The target is a DUF6817 domain-containing protein from Kyanoviridae.

Target sequence: MKSTNECIDYIYSMSSNIPHSNITLASHLFGTYSILKRMDAPEYVCLAGLFHSIYSTDEFNCELPVERETVKYYIGEMAEELVFLFCHFRSKDYTILKSENKDLMFINLANMIEHYSELKSDDLKEMIELYQCKLQSDV

Starting binder sequence: QSKSAKILYAVIMGHSFQFGLPFPEVESLEEVKRAVREVYERLESEEERRRMLEVLINAAEGMAEIRGLPEAEELIEFLRSLQ

Predicted structure:
Amino acid sequence: MKSTNECIDYIYSMSSNIPHSNITLASHLFGTYSILKRMDAPEYVCLAGLFHSIYSTDEFNCELPVERETVKYYIGEMAEELVFLFCHFRSKDYTILKSENKDLMFINLANMIEHYSELKSDDLKEMIELYQCKLQSDV
Amino acid sequence: QSKSAKILYAVIMGHSFQFGLPFPEVESLEEVKRAVREVYERLESEEERRRMLEVLINAAEGMAEIRGLPEAEELIEFLRSLQ
């Protein structure tokens, strides 16, 4: 596994010039990581949050898809499995909510909190509240 | 500092990242204010400074709405004082 700073540098190099609402994709991913840290999530969950859209190649301006072995090299197999699942769910918010996979639920909660801080939405606020209730979270 | 306040700080530092702030582990509102002021003062143009404040105020307003945090309102006052 790479250090946390090396993981951040890699994500920055891949995403800092990509728009995401009123910020950059790098800021969104870093913000998601940071929120997970403050939720006291295990480090592998935080790193999965940092990488949570790496397989969406149209977001990362990549000519070829990023290989799973490259991601495993940076964040380890446990974190990479979460990223793979997160990137490939359809109807992600409800699928994750129903899954009872707490790691994925925390990742998506942090993702939605960061999204809400970019642009408010009543639908998003309601989904955040559902996740908070399901997780029994004070955040 | 409550967990909710620390999440606010993480959100603000994440939005500041695009303006050149590396992610420091900030533990207090005063640390956030100091970091934000330093980046704000380094920005090259009034347009970039104005945009930074717009982004950060919008983020803090969103967090106040989710959590009702007095720290978010205090941060908004600080950000407006920089204008």

Every structure and every change in binding described here is computed, and none is measured.

In the Gln18Tyr/Glu25Ser variant, recognition of the target is predicted to be far poorer. In the starting binder, which serves as the first template, Gln18 of helix 1 rests on target Ile23 and makes a backbone hydrogen bond with Ser27, while Glu25, in a loop, only grazes the target. The variant has no reliable docked structure. A rigid tyrosine ring may fit poorly at position 18, but the two edits cannot be judged separately.

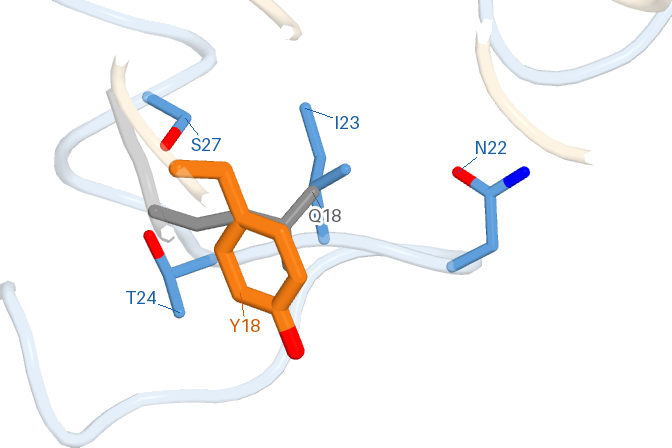
Gln18Tyr beside target Ile23, Thr24 and Ser27, with the old side chain in gray, the new one in orange and target residues in blue. The close-ups each come from a single predicted structure, whose polar contacts are dashed; the text goes by what most predictions agree on, which may be fewer bonds.

If Gly14Tyr, Phe17Trp, Ala59Leu and Ile66Trp are introduced into the binder, binding is expected to weaken sharply. In the template, Gly14 hydrogen-bonds through its backbone to target Ser27, and Phe17 lies against target Ile8, Tyr12, Ala26 and Phe30. On helix 3, Ala59 brushes target Ser117 and Ile66 meets Tyr116. Every edit adds bulk, so crowding may be why no convincing complex emerges.

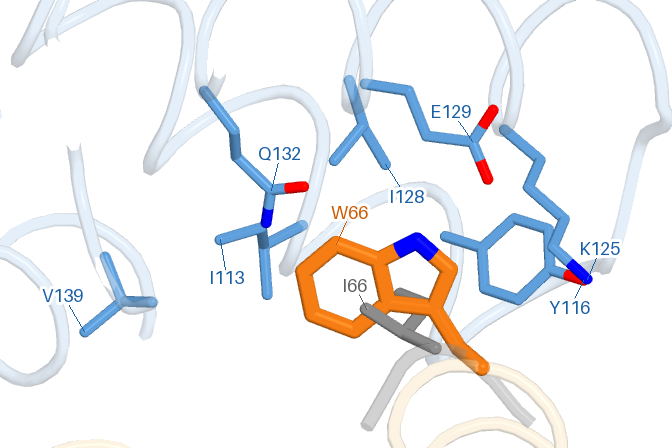
Ile66Trp, overlaid on the template's pose, near target Ile113, Tyr116 and Ile128.

Were the binder to take on Lys3Leu, Phe17Lys, Phe23Tyr and Asn58Thr, the predicted result would be a loss of binding. Leu3 gives up the salt bridge to target Asp40, and Lys17 reaches only Tyr12 and Phe30 of the patch that phenylalanine covered. Thr58 lacks the asparagine's hydrogen bonds to the backbone of target Ser117 and Glu118, and the binder's backbone bonds to Ser27 also disappear. The loop residue Tyr23 newly meets target Phe30, but this apparently does not compensate.

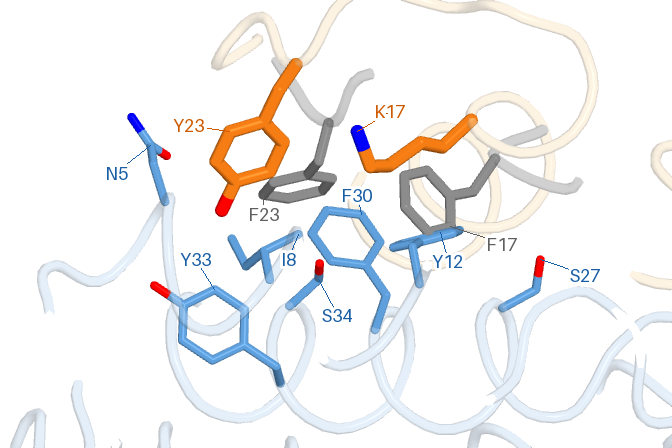
Phe17Lys and Phe23Tyr near target Ile8, Tyr12 and Phe30.

Due to His15Arg, the modelled interaction is reinforced. His15, on helix 1, touches target Ile23 and Glu118 and hydrogen-bonds to Ser117. Arginine stays against Ile23 and Ser117, forms salt bridges with Glu114 and Glu118, and donates a hydrogen bond to the Glu114 backbone. A long, positively charged side chain seems to suit this acidic patch better than a short, mostly neutral one. This variant becomes the template.

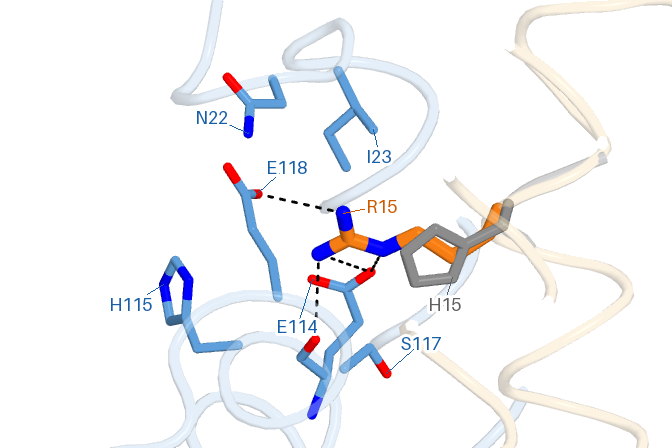
His15Arg among target Ile23, Glu114, Ser117 and Glu118.

In the Lys3Glu/Gln18Arg/Arg67Gly/Leu69Ser variant, predicted recognition is poorer. Glu3 cannot pair with target Asp40 as lysine does, and Arg18 only skims Ile23 and Ser27, which glutamine engages. Gly67 forfeits the arginine's packing and hydrogen bond at target Val139, the end of the chain. Position 69 has no lasting contact in either form. The losses at several separate sites probably add up, and the template is retained.

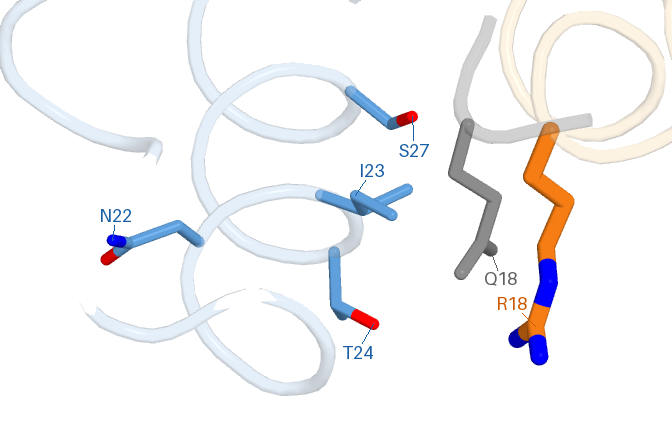
Gln18Arg beside target Ile23, Thr24 and Ser27.

If Lys6Glu and Glu61Leu are introduced, predicted binding stays about the same. Lys6, on helix 1, lies against target Arg38, placing like charges together. Glutamate removes that repulsion and keeps the packing, yet forms no salt bridge. Position 61 only grazes target Lys120 with either residue. Relieving an apparent charge conflict need not pay, perhaps because water already screens it. Neither edit is kept.

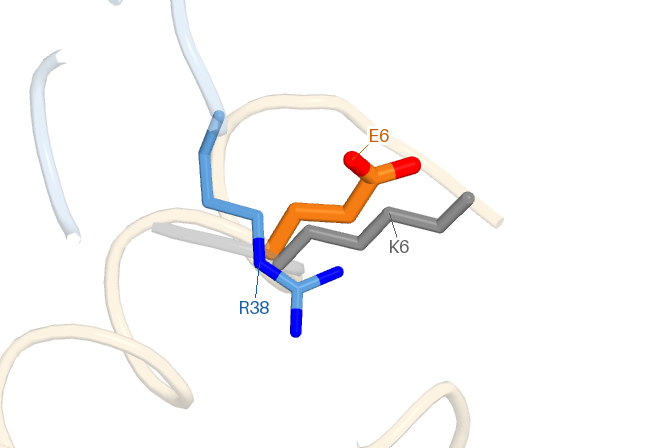
Lys6Glu beside target Arg38.

Were the binder to take on Val11Leu and Asn58Leu, a large loss of binding would be expected. In the template, Val11 of helix 1 sits against target Ile35, and Asn58 makes a backbone hydrogen bond with Lys120. The variant cannot be placed on the target with confidence. Leucine may be too long for the space at position 11, or too large and nonpolar for position 58.

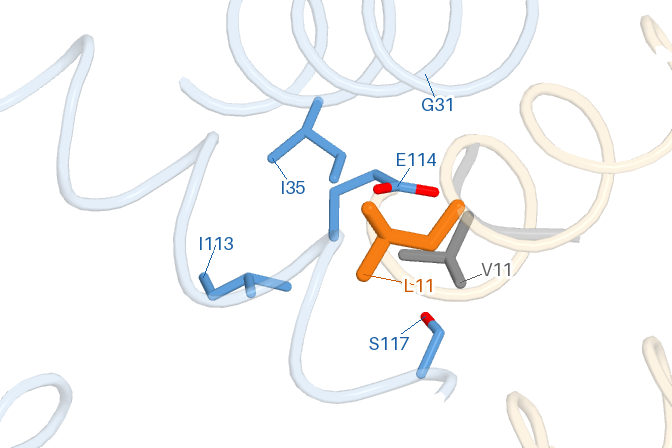
Val11Leu, overlaid on the template's pose, near target Gly31, Ile35 and Ile113.

Due to Arg15Lys and Asn58Gly, the computed interaction is severely undermined. Lysine preserves the salt bridges to target Glu114 and Glu118, though it loses the packing on Ile23 and the bond to the Glu114 backbone. Gly58 keeps the backbone bond to target Lys120. These modest changes hardly explain so large an effect. Arginine's broad guanidinium group may matter beyond its charge, or the flexible glycine may destabilize helix 3.

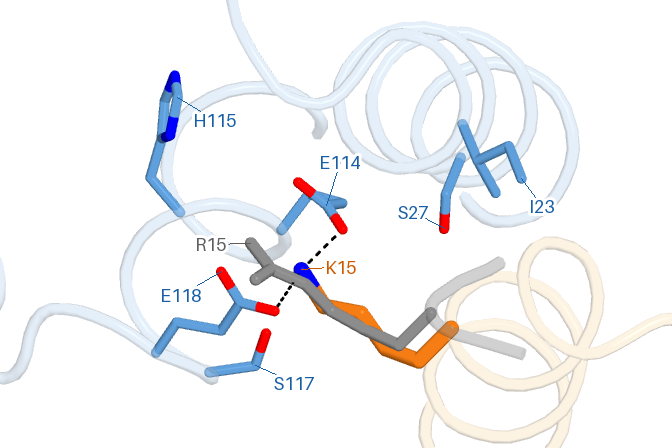
Arg15Lys among target Ile23, Glu114, Ser117 and Glu118.

In the Phe17Lys variant, recognition is predicted to be far poorer. The template's phenylalanine covers target Tyr12, Ala26, Ser27 and Phe30, and with lysine no dependable binding arrangement is found. Since this is the only edit, the inference is fairly direct: this template relies on the ring lying against a largely nonpolar patch.

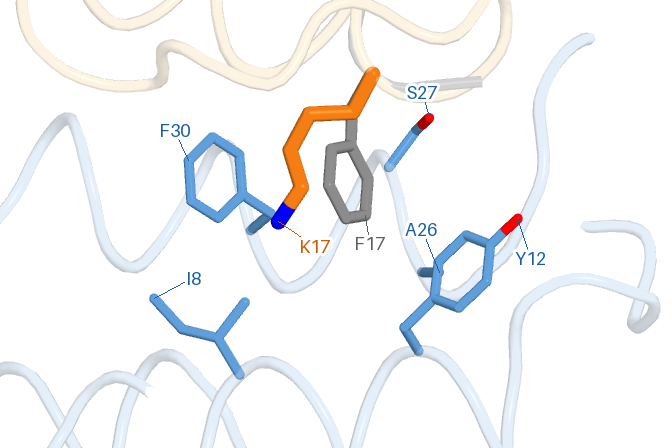
Phe17Lys, overlaid on the template's pose, near target Tyr12, Ala26 and Phe30.

If Arg15Gln and Phe17Met are introduced, binding is expected to weaken. Gln15 hydrogen-bonds to target Glu114 and Ser117 but, being neutral, cannot make salt bridges. Met17 keeps contact with target Tyr12 and Phe30 while losing Ala26 and Ser27. Each replacement preserves only part of the original residue's role, and either could account for the decline.

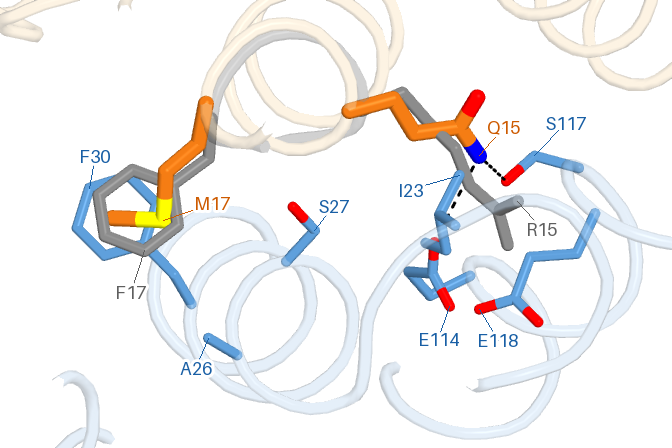
Arg15Gln and Phe17Met with target Ile23, Phe30, Glu114 and Glu118.

Were the binder to take on Leu43Ile, Gly62Ala and Ile66Leu, the predicted result would be an improvement in binding. Position 43 stays away from the interface. On helix 3, where Gly62 hardly reaches the target, alanine's methyl group settles against Tyr116, Ser117 and Lys120. Leu66 retains the contact with target Tyr116 and adds Ile128, while binder Glu61 gains a salt bridge to Lys120. A closer fit of helix 3 is the likely explanation, although no edit is tested alone. All three enter the template.

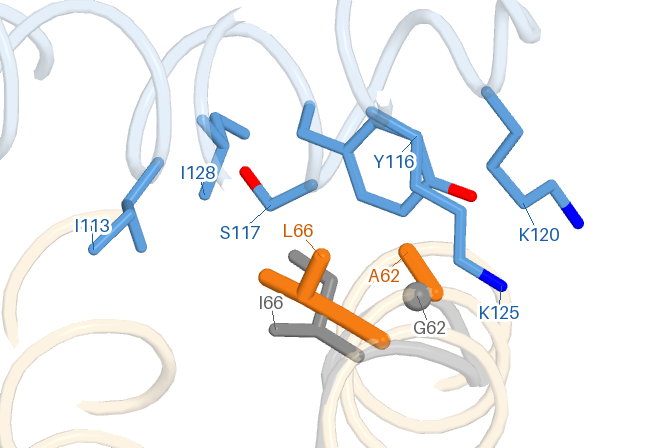
Ile66Leu and Gly62Ala against target Tyr116, Ser117, Lys120 and Ile128.

Due to Arg15Asn, Gln18Arg, Glu61Asp and Ala62Ile, the modelled interaction is badly undermined. No credible complex is obtained, so only the template's contacts offer clues. Asn15 lacks the charge to pair with target Glu114 and Glu118, and the shorter Asp61 may fall short of Lys120. Arg18 and Ile62 bring more bulk to sites already in contact, against target Ile23 and Tyr116 respectively.

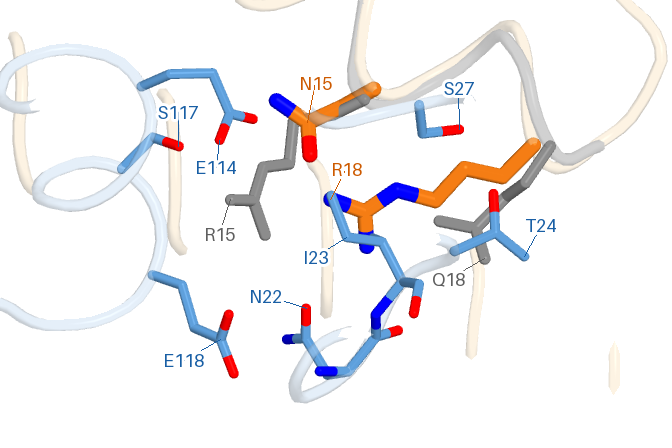
Gln18Arg and Arg15Asn, overlaid on the template's pose, near target Ile23, Ser27, Glu114 and Glu118.

In the Phe17Lys variant of the current template, predicted recognition is poorer. Lysine lies along target Tyr12 and Phe30, presumably using its hydrocarbon stem, but loses Ala26 and Ser27. Binder Arg15 also loses its salt bridge to Glu118. The penalty is smaller than on the earlier template, possibly because the better-fitting helix 3 helps hold the binder in place. Phe17 stays.

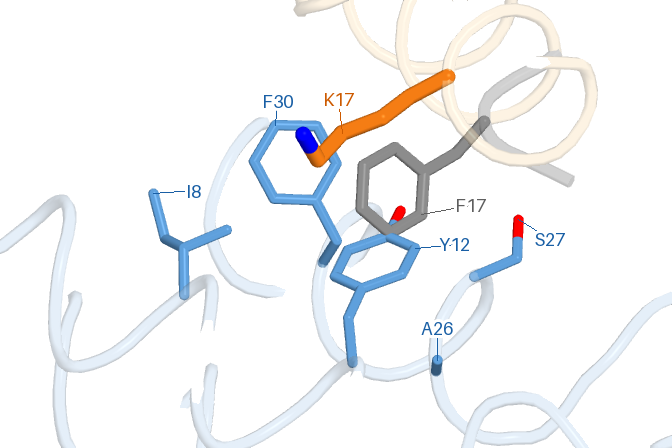
Phe17Lys near target Tyr12, Ala26, Ser27 and Phe30.

If Ala62Val is introduced, binding is expected to weaken. Valine touches the same target residues as alanine: Tyr116, Ser117 and Lys120. Its neighbors in the binder, however, lose their holds: Asn58 on the Glu118 backbone, Ala59 on the Ser117 backbone and Glu61 on Lys120. The branched side chain probably props helix 3 away from the surface, suggesting room for a methyl group and little more.

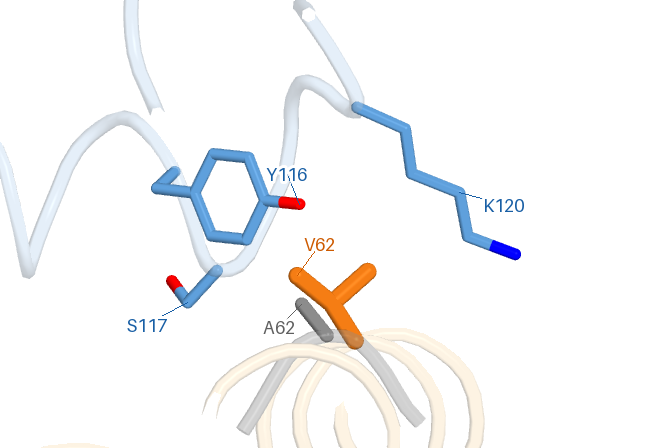
Ala62Val against target Tyr116, Ser117 and Lys120.

Were the binder to take on Gly14Val and Val55Ile, improved binding would be predicted. Gly14 only skims target Ser27, Phe30 and Gly31, whereas valine packs against all of them, and binder Gln18 gains a hydrogen bond to Ser27. Position 55 remains in marginal contact with target Asn22 and Ile23. The contacts point to valine filling the space over Gly31, which has no side chain, but a contribution from Ile55 cannot be excluded. Both edits are carried forward.

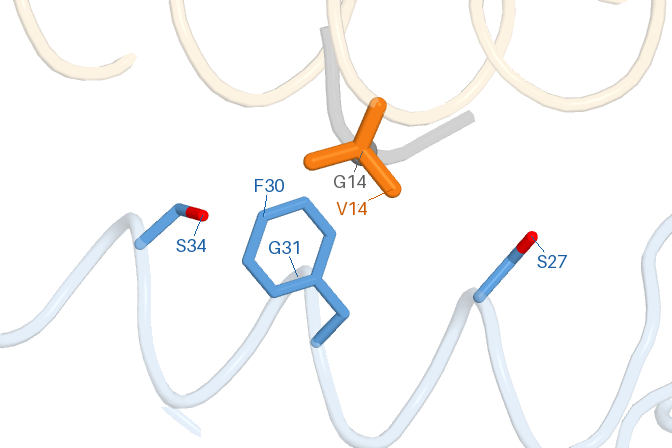
Gly14Val against target Ser27, Phe30 and Gly31.

Due to Phe17Lys, Gln18Glu, Phe23Tyr and Asn58Thr, the computed interaction is reinforced. In this template, with Val14 against target Phe30, Phe17 touches only Tyr12. The ring may therefore have become dispensable, and lysine reaches both Tyr12 and Phe30. Glu18 keeps glutamine's hydrogen bonds to target Thr24 and Ser27 and adds packing on Thr24; its carboxylate should be a good acceptor for these hydroxyl groups. Tyr23 meets target Phe30 as phenylalanine does, while Thr58 gives up hydrogen bonds to the target backbone.

Three of these edits appeared together in an earlier variant with weaker predicted binding. The difference could lie in Glu18, in the retained Lys3 or in the altered template. All four edits are adopted.

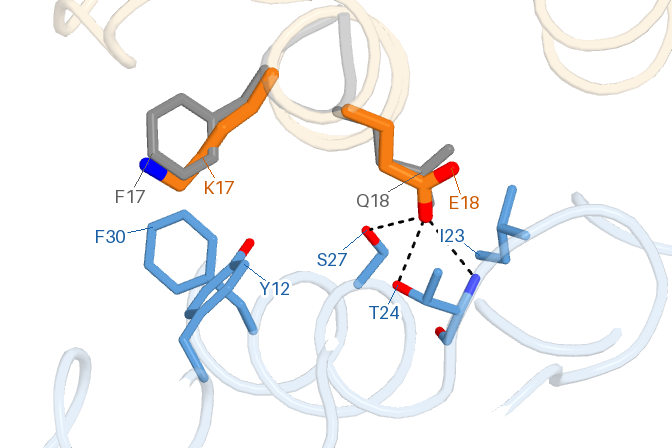
Gln18Glu and Phe17Lys with target Tyr12, Thr24, Ser27 and Phe30.

In the Lys3Leu variant, recognition is predicted to remain essentially intact. Near the start of helix 1, the salt bridge to target Asp40 is exchanged for packing on Met39. An ion pair at the rim of an interface is often worth little, and the nonpolar contact seems to replace it about evenly. The template keeps Lys3.

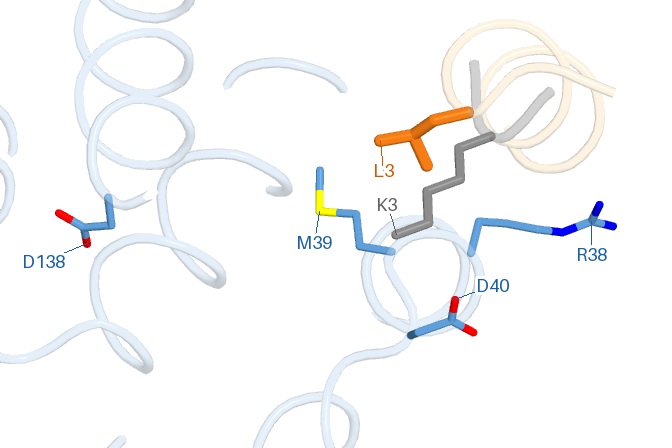
Lys3Leu near target Met39 and Asp40.

If Ile7Phe and Val14Ile are introduced, binding is expected to weaken greatly. Phe7 keeps isoleucine's contacts with target Ile35, Met39 and Val139 and adds Arg38, and Ile14 touches the same residues as valine. Between them, however, binder Ala10 parts from target Ser34, and Val11 from Ile35. One or both larger side chains probably lift helix 1 off the surface, so the edits are dropped.

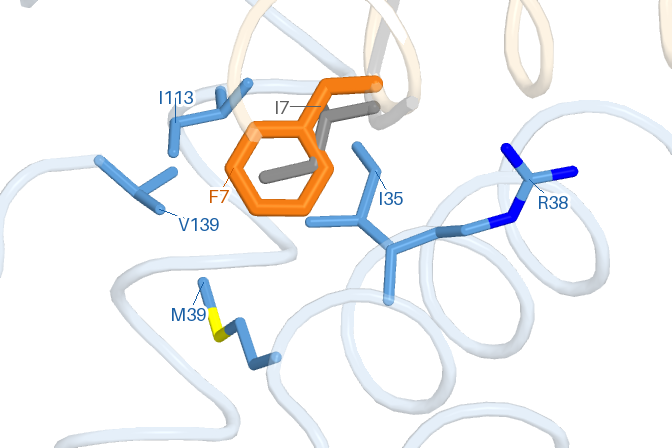
Ile7Phe among target Ile35, Arg38, Met39 and Val139.

The best design overall is the template completed by Phe17Lys, Gln18Glu, Phe23Tyr and Asn58Thr. It also carries Gly14Val, His15Arg, Leu43Ile, Val55Ile, Gly62Ala and Ile66Leu. Its interface is modelled with confidence, and its predicted binding is far better than that of the starting binder.

Final binder sequence: QSKSAKILYAVIMVRSKEFGLPYPEVESLEEVKRAVREVYERIESEEERRRMLEILITAAEAMAELRGLPEAEELIEFLRSLQ

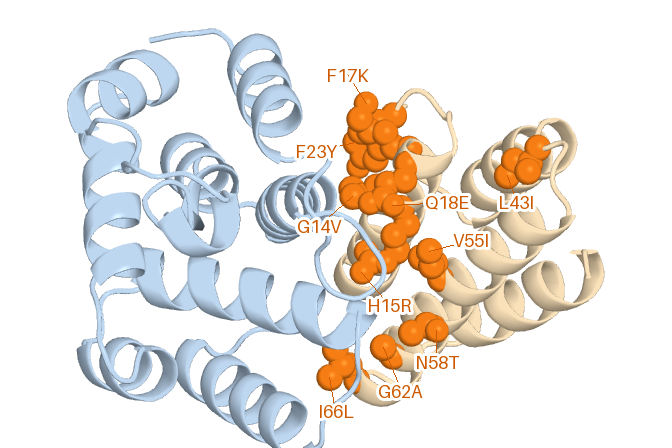
The whole final complex, with the target in pale blue, the binder in pale orange and side chains that differ from the start as orange spheres.

Against this target, the predictions favor two closely seated helices. Helix 1 presents compact nonpolar residues, Ile7, Ala10, Val11 and Val14, to the target surface from Ser27 to Met39. Arginine at binder position 15, facing target Glu114 and Glu118, gives the clearest gain from a single edit, and every variant replacing it fares worse, though each carries other edits. Position 18 suits glutamate or glutamine, which can hydrogen-bond to target Thr24 and Ser27. Position 17 prefers phenylalanine against target Tyr12 and Phe30 in the earlier templates, and lysine succeeds only alongside Val14 and its accompanying edits. Helix 3 does best with alanine at 62 and leucine at 66, covering target Tyr116 and its neighbors, while the adjoining Arg67 holds target Val139.

The charges at binder positions 3 and 6 appear to matter little. The predictions chiefly warn against overfilling the interface: branching at position 62 is unfavorable, as are the tested combinations with residues larger than Ile7, Val11 or Val14, or with tyrosine or arginine at 18. The favored side chain fills the available space while leaving its neighbors in contact with the target.